The target is the SH3b domain-containing protein of Listeria booriae.

Target sequence: MLLFSVPVAAHAQKDIVIETTGIFNVKFGSNKRLLRTVPQGAIVNYMGAGKLSFAGTTGYSLLTDRLCPVSSNGWYAAVMKRNVRIPGDQGSASVALNEVVRVKPTATKKINGVTYIKCAVHNDGWYWNFWVKSSDVVRVDNIPYNNIAKFTSL

Starting minibinder sequence: MKLDFDLEELKILAGDEEAFKRYIFEQIRKRNPDFDPDQDDLHARLFERKVDEAKELILENLR

Co-folded model of the target and the binder:
């Protein structure tokens, strides 16, 4: 029921690839064949129901949680500009340079004159919230289209 | 995220798309009570993946 009320993607949307993934000819069965590998940081057109296109290849993602909308519901994809420790009681957890995260620009706070923005990092299908210095992230939509791979390629 | 689907339950539900998706939804929600694919596109992307994985599991185990 709830999933039938999710907006049908009436238009393609731009997603950034969080972690290297593939485009396949079909989603199911023994004739599944990899058409193209898509690197972390690539911008793809997501067409709904696992269908995407990149660099002239159209097909299906088997790992749709690796596709992060550039913007959606007040969250924006962003790239880490350095290694940072997750603030608070999370111990030694950290987020790496060039990792793709999400930020919420309407959620900020200042601590000793330094502006922090609410951020979320993807781990195994789930997003975990933390606060990051706004200067330590850059929104994907503020990066020139052809330069995103420089920040996220390994 | 690893989910332990009951294959026999999946086979029973395979003929009813809404019931099948509801079963998958509930399995995710057991692990993550805040799961809300209507309000969070990343939750929706995870749900898409898990539904597809369950369908493939059925196909791999047809007899």

Every structure and every effect on binding described here was predicted by computation, not measured.

Round 1 changed the binder's glutamate 48 to tryptophan, and the variant was predicted to bind far more weakly. From the binder's third helix, Glu48 had hydrogen-bonded to the target's Tyr46 and to the backbone of Gly50. With tryptophan, no reliable bound arrangement emerged. A bulky indole probably could not stand in for a carboxylate that accepted hydrogen bonds. The starting design remained the reference.

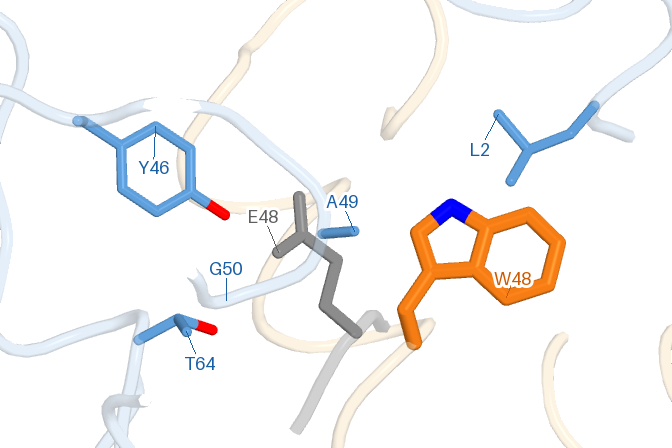
Glutamate 48 to tryptophan near the target's Tyr46, Ala49, Gly50 and Thr64, with the old side chain gray, the new one orange and target residues blue. Throughout, dashed lines are the polar contacts of just the one model drawn; the text follows the consensus of the predictions, so the two can differ.

Round 2 swapped leucine 59 to tyrosine and ranked lower. Both side chains, near the end of the same helix, rested against Phe28 in a target loop. The contacts therefore did not explain the loss, but an aromatic partner for Phe28 evidently brought no advantage here.

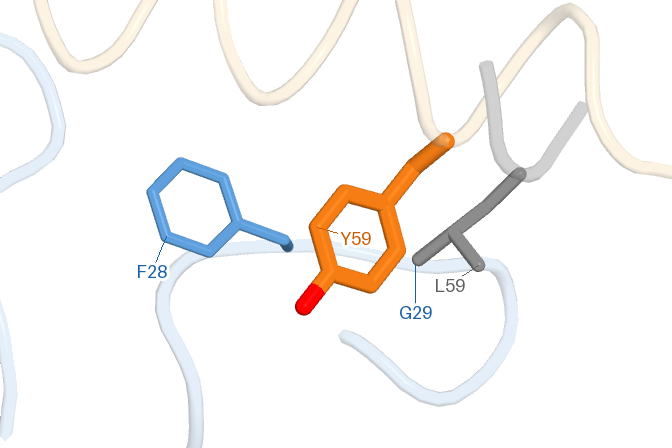
Leucine 59 to tyrosine beside the target's Phe28 and Gly29.

Round 3 combined aspartate 52 to tyrosine with glutamate 56 to valine, and was predicted to bind far worse. Both acids had lain against the target's Phe28 while forming salt bridges, Asp52 with Lys27 and Glu56 with Lys32. Glu56 had also hydrogen-bonded to the Gly29 backbone. Tyr52 reached the target's Phe28 and Leu62 and hydrogen-bonded to Lys32, but Val56 only grazed Phe28, and the binder's Asp41 lost its packing against the target's Ser72. Removing both charges opposite a lysine-bearing loop was a plausible cause, though neither swap could be blamed individually.

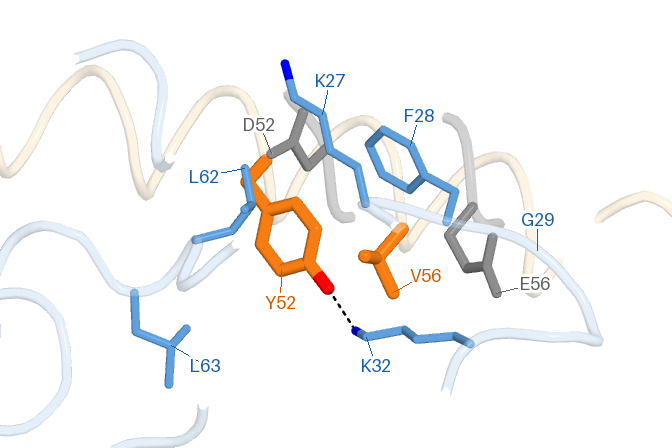
Aspartate 52 to tyrosine and glutamate 56 to valine among the target's Lys27, Phe28, Gly29, Lys32 and Leu62.

Round 4 changed aspartate 52 to isoleucine alone, and the design ranked lower. Isoleucine lay against the target's Lys27 and Leu62, but the salt bridge and the Phe28 contact were gone. New hydrophobic contact apparently did not repay what the aspartate had supplied.

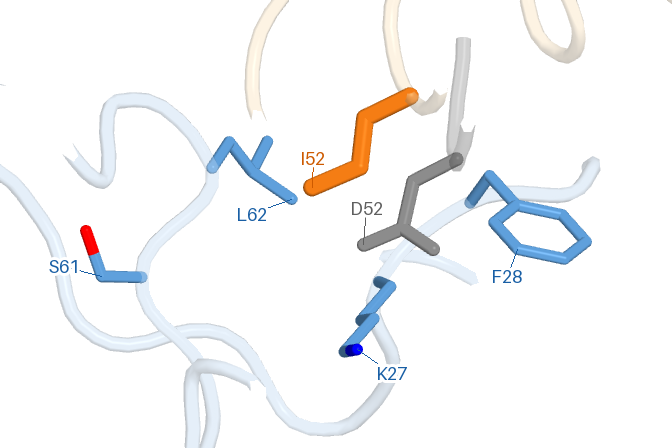
Aspartate 52 to isoleucine near the target's Lys27, Phe28 and Leu62.

In round 5, leucine 46 to phenylalanine left predicted binding about the same. This helix position had touched the target's Gly125 and Trp126, whereas the ring touched Gly125 and Asp65. Packing against Asp65 also passed from the binder's Arg49 to its Arg45. The swap seemed to trade contacts evenly and was not kept.

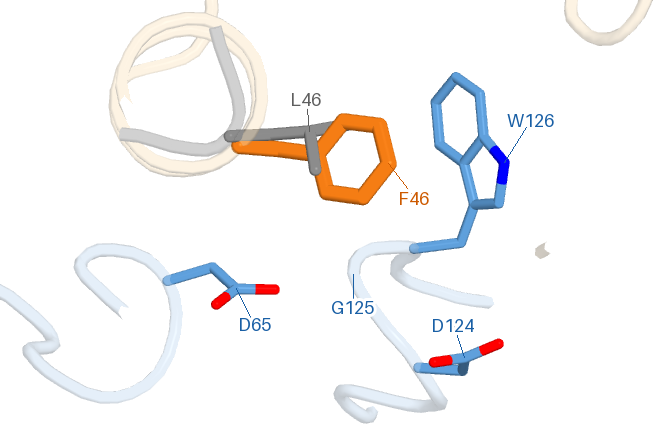
Leucine 46 to phenylalanine near the target's Asp65, Gly125 and Trp126.

Round 6 paired arginine 45 to lysine with glutamate 48 to glutamine, and ranked far lower. Arg45, a helical turn from Glu48, had formed a salt bridge with the target's Asp15, hydrogen-bonded to the Leu67 backbone and nestled against Tyr46, Thr64 and Pro69. Its own backbone had hydrogen-bonded to Thr64. Although both swaps looked conservative, the variant could not be placed on the target with confidence, and the pairing hid each swap's share of the damage.

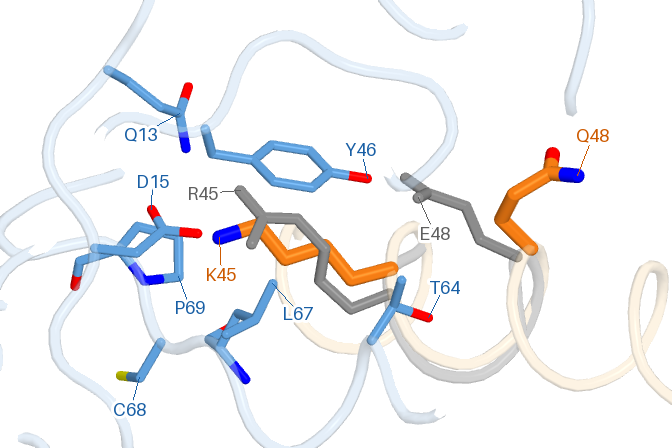
Arginine 45 to lysine and glutamate 48 to glutamine, overlaid on the reference's pose near the target's Asp15, Tyr46, Thr64 and Leu67.

Round 7 shortened glutamate 48 to aspartate, which was predicted to bind far more weakly. The charge survived, but the hydrogen bonds to the target's Tyr46 and Gly50 did not, and Asp48 merely brushed Tyr46, Ala49 and Thr64. Together with the tryptophan result, this suggested that the position needed a carboxylate held at the right distance from the helix.

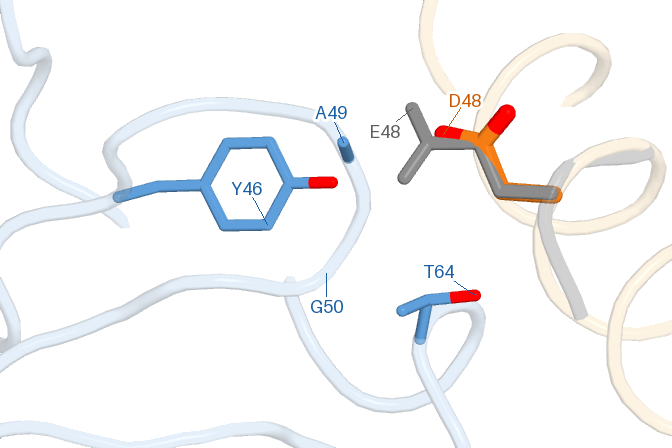
Glutamate 48 to aspartate near the target's Tyr46, Ala49, Gly50 and Thr64.

With arginine 45 to isoleucine, round 8 ranked far lower. No dependable model of the complex was obtained. A short, branched hydrocarbon could neither pair with the target's Asp15 nor donate a hydrogen bond to the Leu67 backbone, and losing those links probably removed an anchor.

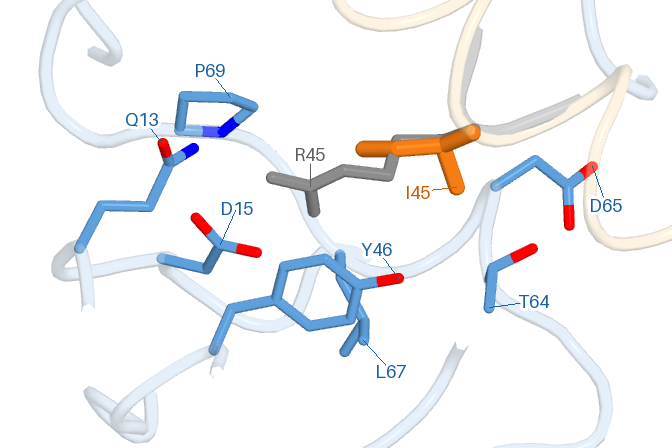
Arginine 45 to isoleucine, overlaid on the reference's pose near the target's Asp15, Tyr46, Leu67 and Pro69.

Round 9 changed phenylalanine 47 to glutamate and glutamate 56 to histidine, and was predicted to bind worse. Helix position 47 had no lasting target contact in either form. His56 stayed against the target's Phe28 but gave up the bonds to Gly29 and Lys32. Elsewhere, the binder's Asp36 gained the target's Lys118 and Asn129 as partners and its Asp38 gained Lys104, while its Asp40 lost a salt bridge to Arg102. The cost could have come from the lost bonds or from an effect of Glu47 on the binder's own fold.

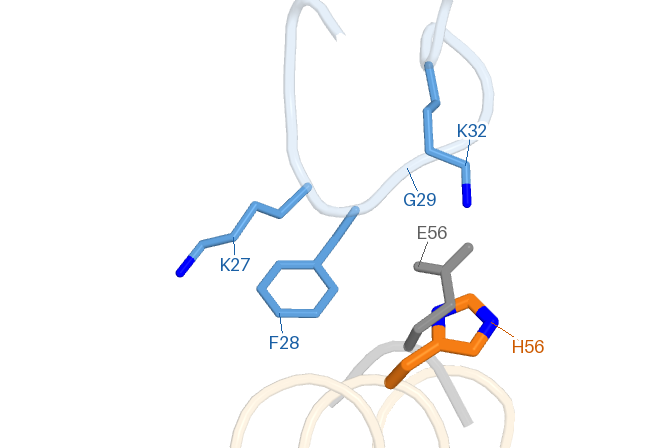
Glutamate 56 to histidine beside the target's Lys27, Phe28, Gly29 and Lys32.

Round 10, aspartate 41 to valine, ranked about level with the reference. At the start of the third helix, Asp41 had hydrogen-bonded to the target's Ser72, whereas valine simply leaned on Ser72 and Pro69. The hydrogen bond appeared dispensable, or the added packing made up for it. The swap was not carried forward.

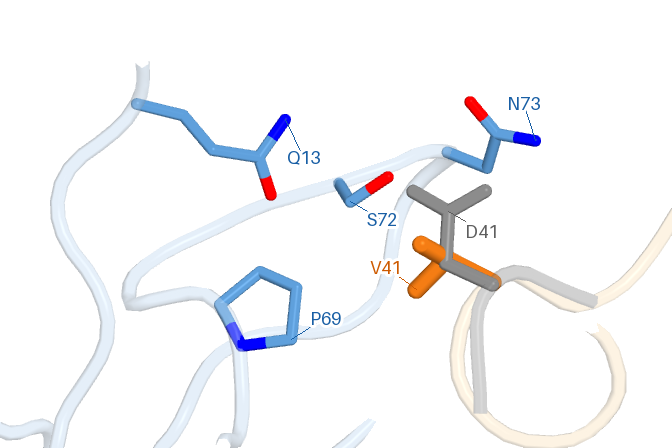
Aspartate 41 to valine near the target's Pro69, Ser72 and Asn73.

Round 11 brought together asparagine 32 to arginine and leucine 59 to isoleucine, and the design was predicted to bind more tightly. In a binder loop, Asn32 had touched the target's Trp126, and the longer arginine extended to Trp128 as well. Arginine's flat, charged tip often lies favorably against aromatic rings. Ile59 retained leucine's contact with the target's Phe28. The wider tryptophan contact was a possible explanation, but neither swap was tested alone. Both entered the new reference.

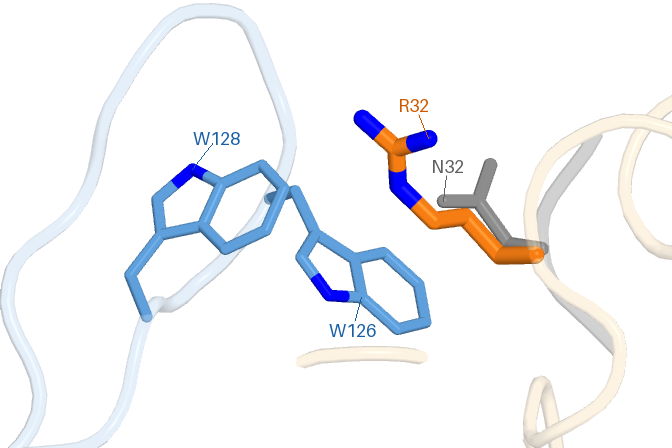
Asparagine 32 to arginine beside the target's Trp126 and Trp128.

Round 12 took the new isoleucine 59 to tyrosine and ranked lower. The side chain left the target's Phe28 and settled against Gly29. Tyrosine had now fared worse than both leucine and isoleucine, once with the Phe28 contact and once without, suggesting that a smaller aliphatic group suited the position better.

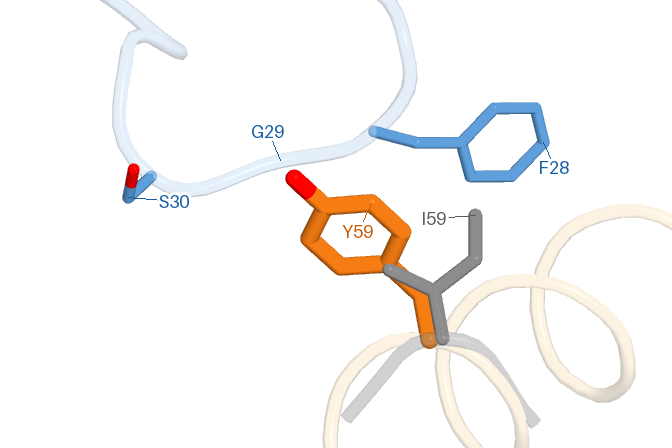
Isoleucine 59 to tyrosine near the target's Phe28, Gly29 and Ser30.

In round 13, methionine 1 to phenylalanine and glutamate 56 to lysine together were predicted to bind far worse. At the binder's amino terminus, Phe1 preserved the backbone hydrogen bonds to the target's Asp124 and added packing against it. Lys56 still touched the target's Phe28, but lost the Gly29 hydrogen bond and placed a positive charge near Lys32. A salt bridge turned into repulsion was the likelier cause, although the pair did not isolate it.

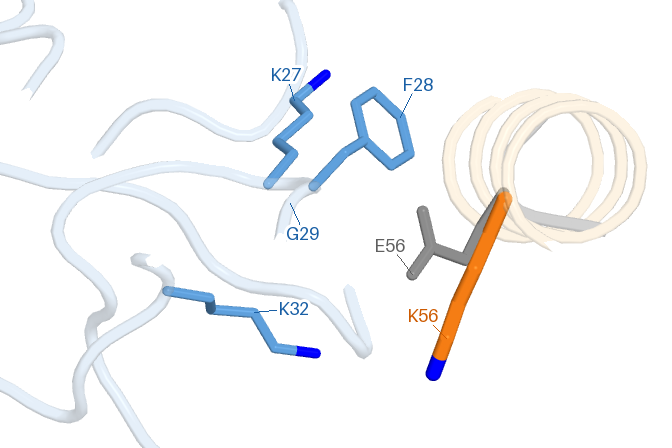
Glutamate 56 to lysine beside the target's Lys27, Phe28, Gly29 and Lys32.

Round 14 changed arginine 45 to glutamate and ranked far lower. The variant had no convincing binding pose. Besides removing arginine's hydrogen-bond donors, the swap would have put an acid near the target's Asp15, where repulsion could be expected.

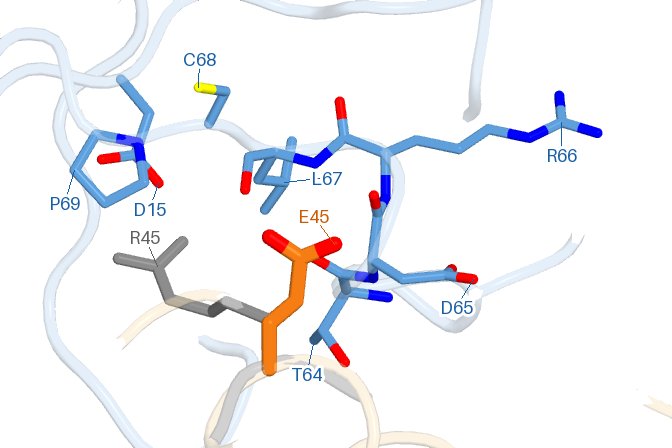
Arginine 45 to glutamate, overlaid on the reference's pose near the target's Asp15, Thr64, Asp65 and Leu67.

Round 15 tried arginine 45 to lysine by itself, and this variant was predicted to bind far more weakly. Its position on the target was again uncertain, so positive charge alone was insufficient. The failures of isoleucine, glutamate and lysine all pointed toward arginine's guanidinium group, whose reach and spread of donors could serve the target's Asp15 and the Leu67 backbone at once.

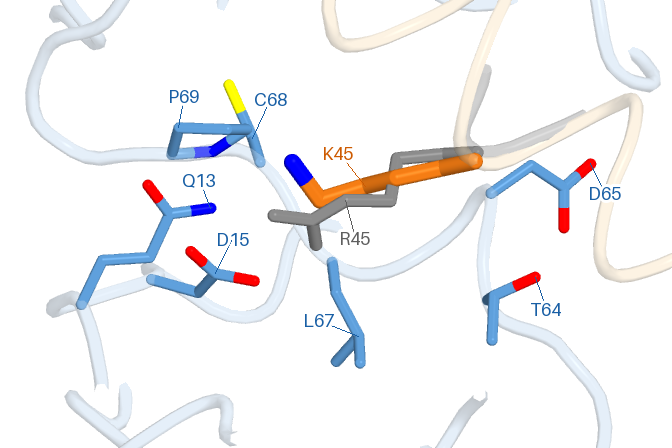
Arginine 45 to lysine, overlaid on the reference's pose near the target's Asp15, Thr64, Leu67 and Pro69.

Round 16 swapped leucine 42 to methionine, which was predicted to bind better. In the reference, Leu42, early in the third helix, had lain against the target's Arg102 and Tyr127. Methionine kept these partners and also reached Asp65, Leu67 and Cys68. Its longer, unbranched and flexible side chain probably filled the space among them more fully. This design became the reference.

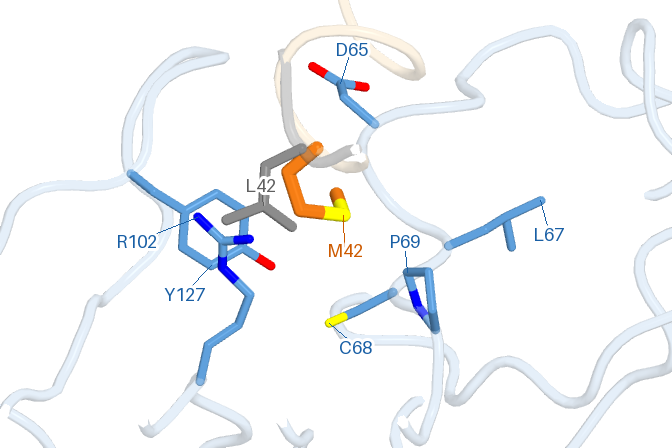
Leucine 42 to methionine among the target's Asp65, Leu67, Cys68, Arg102 and Tyr127.

Changing lysine 55 to arginine in round 17 made little difference to predicted binding. Either helix residue rested on the target's Phe28 without forming a salt bridge, so the form of the charged tip seemed unimportant here, unlike at position 45. Lysine was retained.

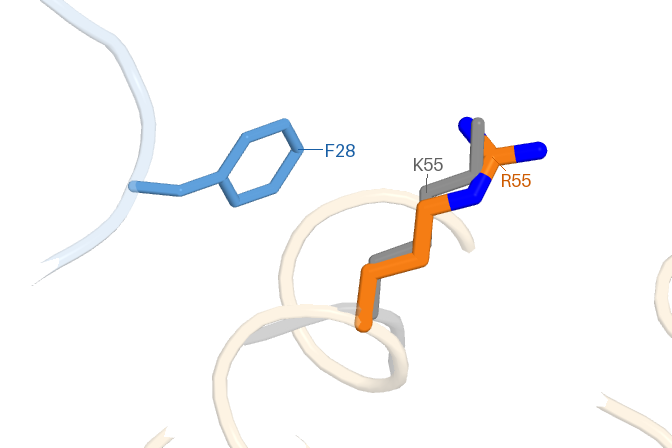
Lysine 55 to arginine beside the target's Phe28.

Round 18 combined aspartate 52 to isoleucine with glutamate 56 to glutamine, and ranked lower. Ile52 touched the target's Lys27, Phe28 and Leu62, while Gln56 kept the Gly29 hydrogen bond but left Phe28. Neither salt bridge remained. The binder's Asp34 gained contact with the target's Trp126, and its Asp41 lost a hydrogen bond to Asn73. Since Ile52 had already ranked lower alone, it may have accounted for much of the decline.

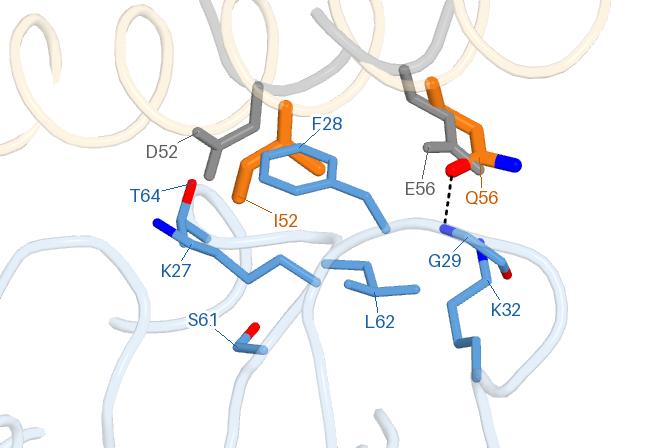
Aspartate 52 to isoleucine and glutamate 56 to glutamine near the target's Lys27, Phe28, Gly29, Lys32 and Leu62.

Round 19 paired aspartate 34 to glutamate with glutamate 56 to glutamine, and predicted binding was essentially unchanged. In a binder loop, the longer Glu34 settled against the target's Trp126, which aspartate had scarcely reached. Gln56 lost the salt bridge to the target's Lys32 but held on to Phe28 and the Gly29 backbone. Either that bridge mattered little while the hydrogen bond survived, or Glu34 offset its loss. Neither swap was kept.

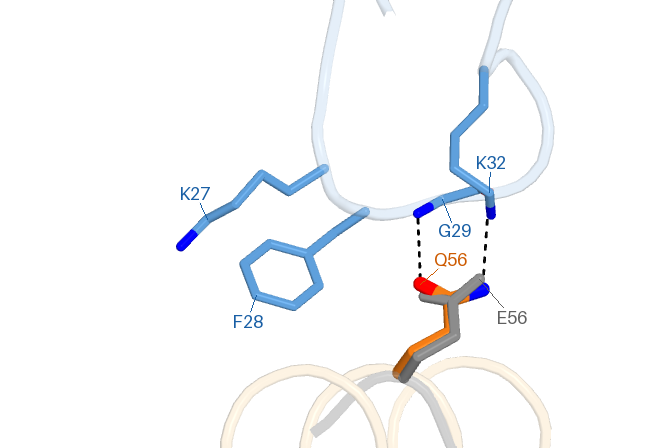
Glutamate 56 to glutamine beside the target's Lys27, Phe28, Gly29 and Lys32.

The best design overall came from round 16 and carried asparagine 32 to arginine, leucine 42 to methionine and leucine 59 to isoleucine. It ranked higher than the starting design, and its interface was modelled with confidence.

Final sequence: MKLDFDLEELKILAGDEEAFKRYIFEQIRKRRPDFDPDQDDMHARLFERKVDEAKELIIENLR

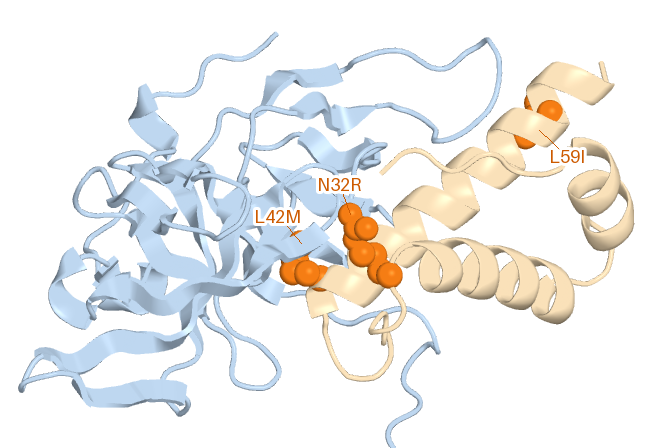
The whole final complex, with the target pale blue, the binder pale orange and the side chains that differ from the start as orange spheres.

Against this target, the predictions favored an interface carried mainly by the binder's third helix. They called for arginine at 45, facing the target's Asp15 and Leu67 backbone, and glutamate at 48, reaching Tyr46. Even lysine at the former or aspartate at the latter brought a large predicted loss. The binder's Arg49, Asp40 and Met1 also engaged the target's Asp65, Arg102 and Asp124, respectively, though the value of those contacts was never isolated.

Opposite the target loop bearing Lys27, Phe28 and Lys32, the predictions favored aspartate at binder position 52 and a side chain at 56 able to hydrogen-bond to Gly29, namely glutamate or possibly glutamine. Hydrophobic replacements at 52, tyrosine at 59 and probably a positive charge at 56 were choices to avoid. Positions 41, 46 and 55 tolerated the alternatives tried. The predicted gains came from a flexible methionine at 42, and from arginine at 32 across the target's Trp126 and Trp128 together with isoleucine at 59, all with the polar anchors left in place.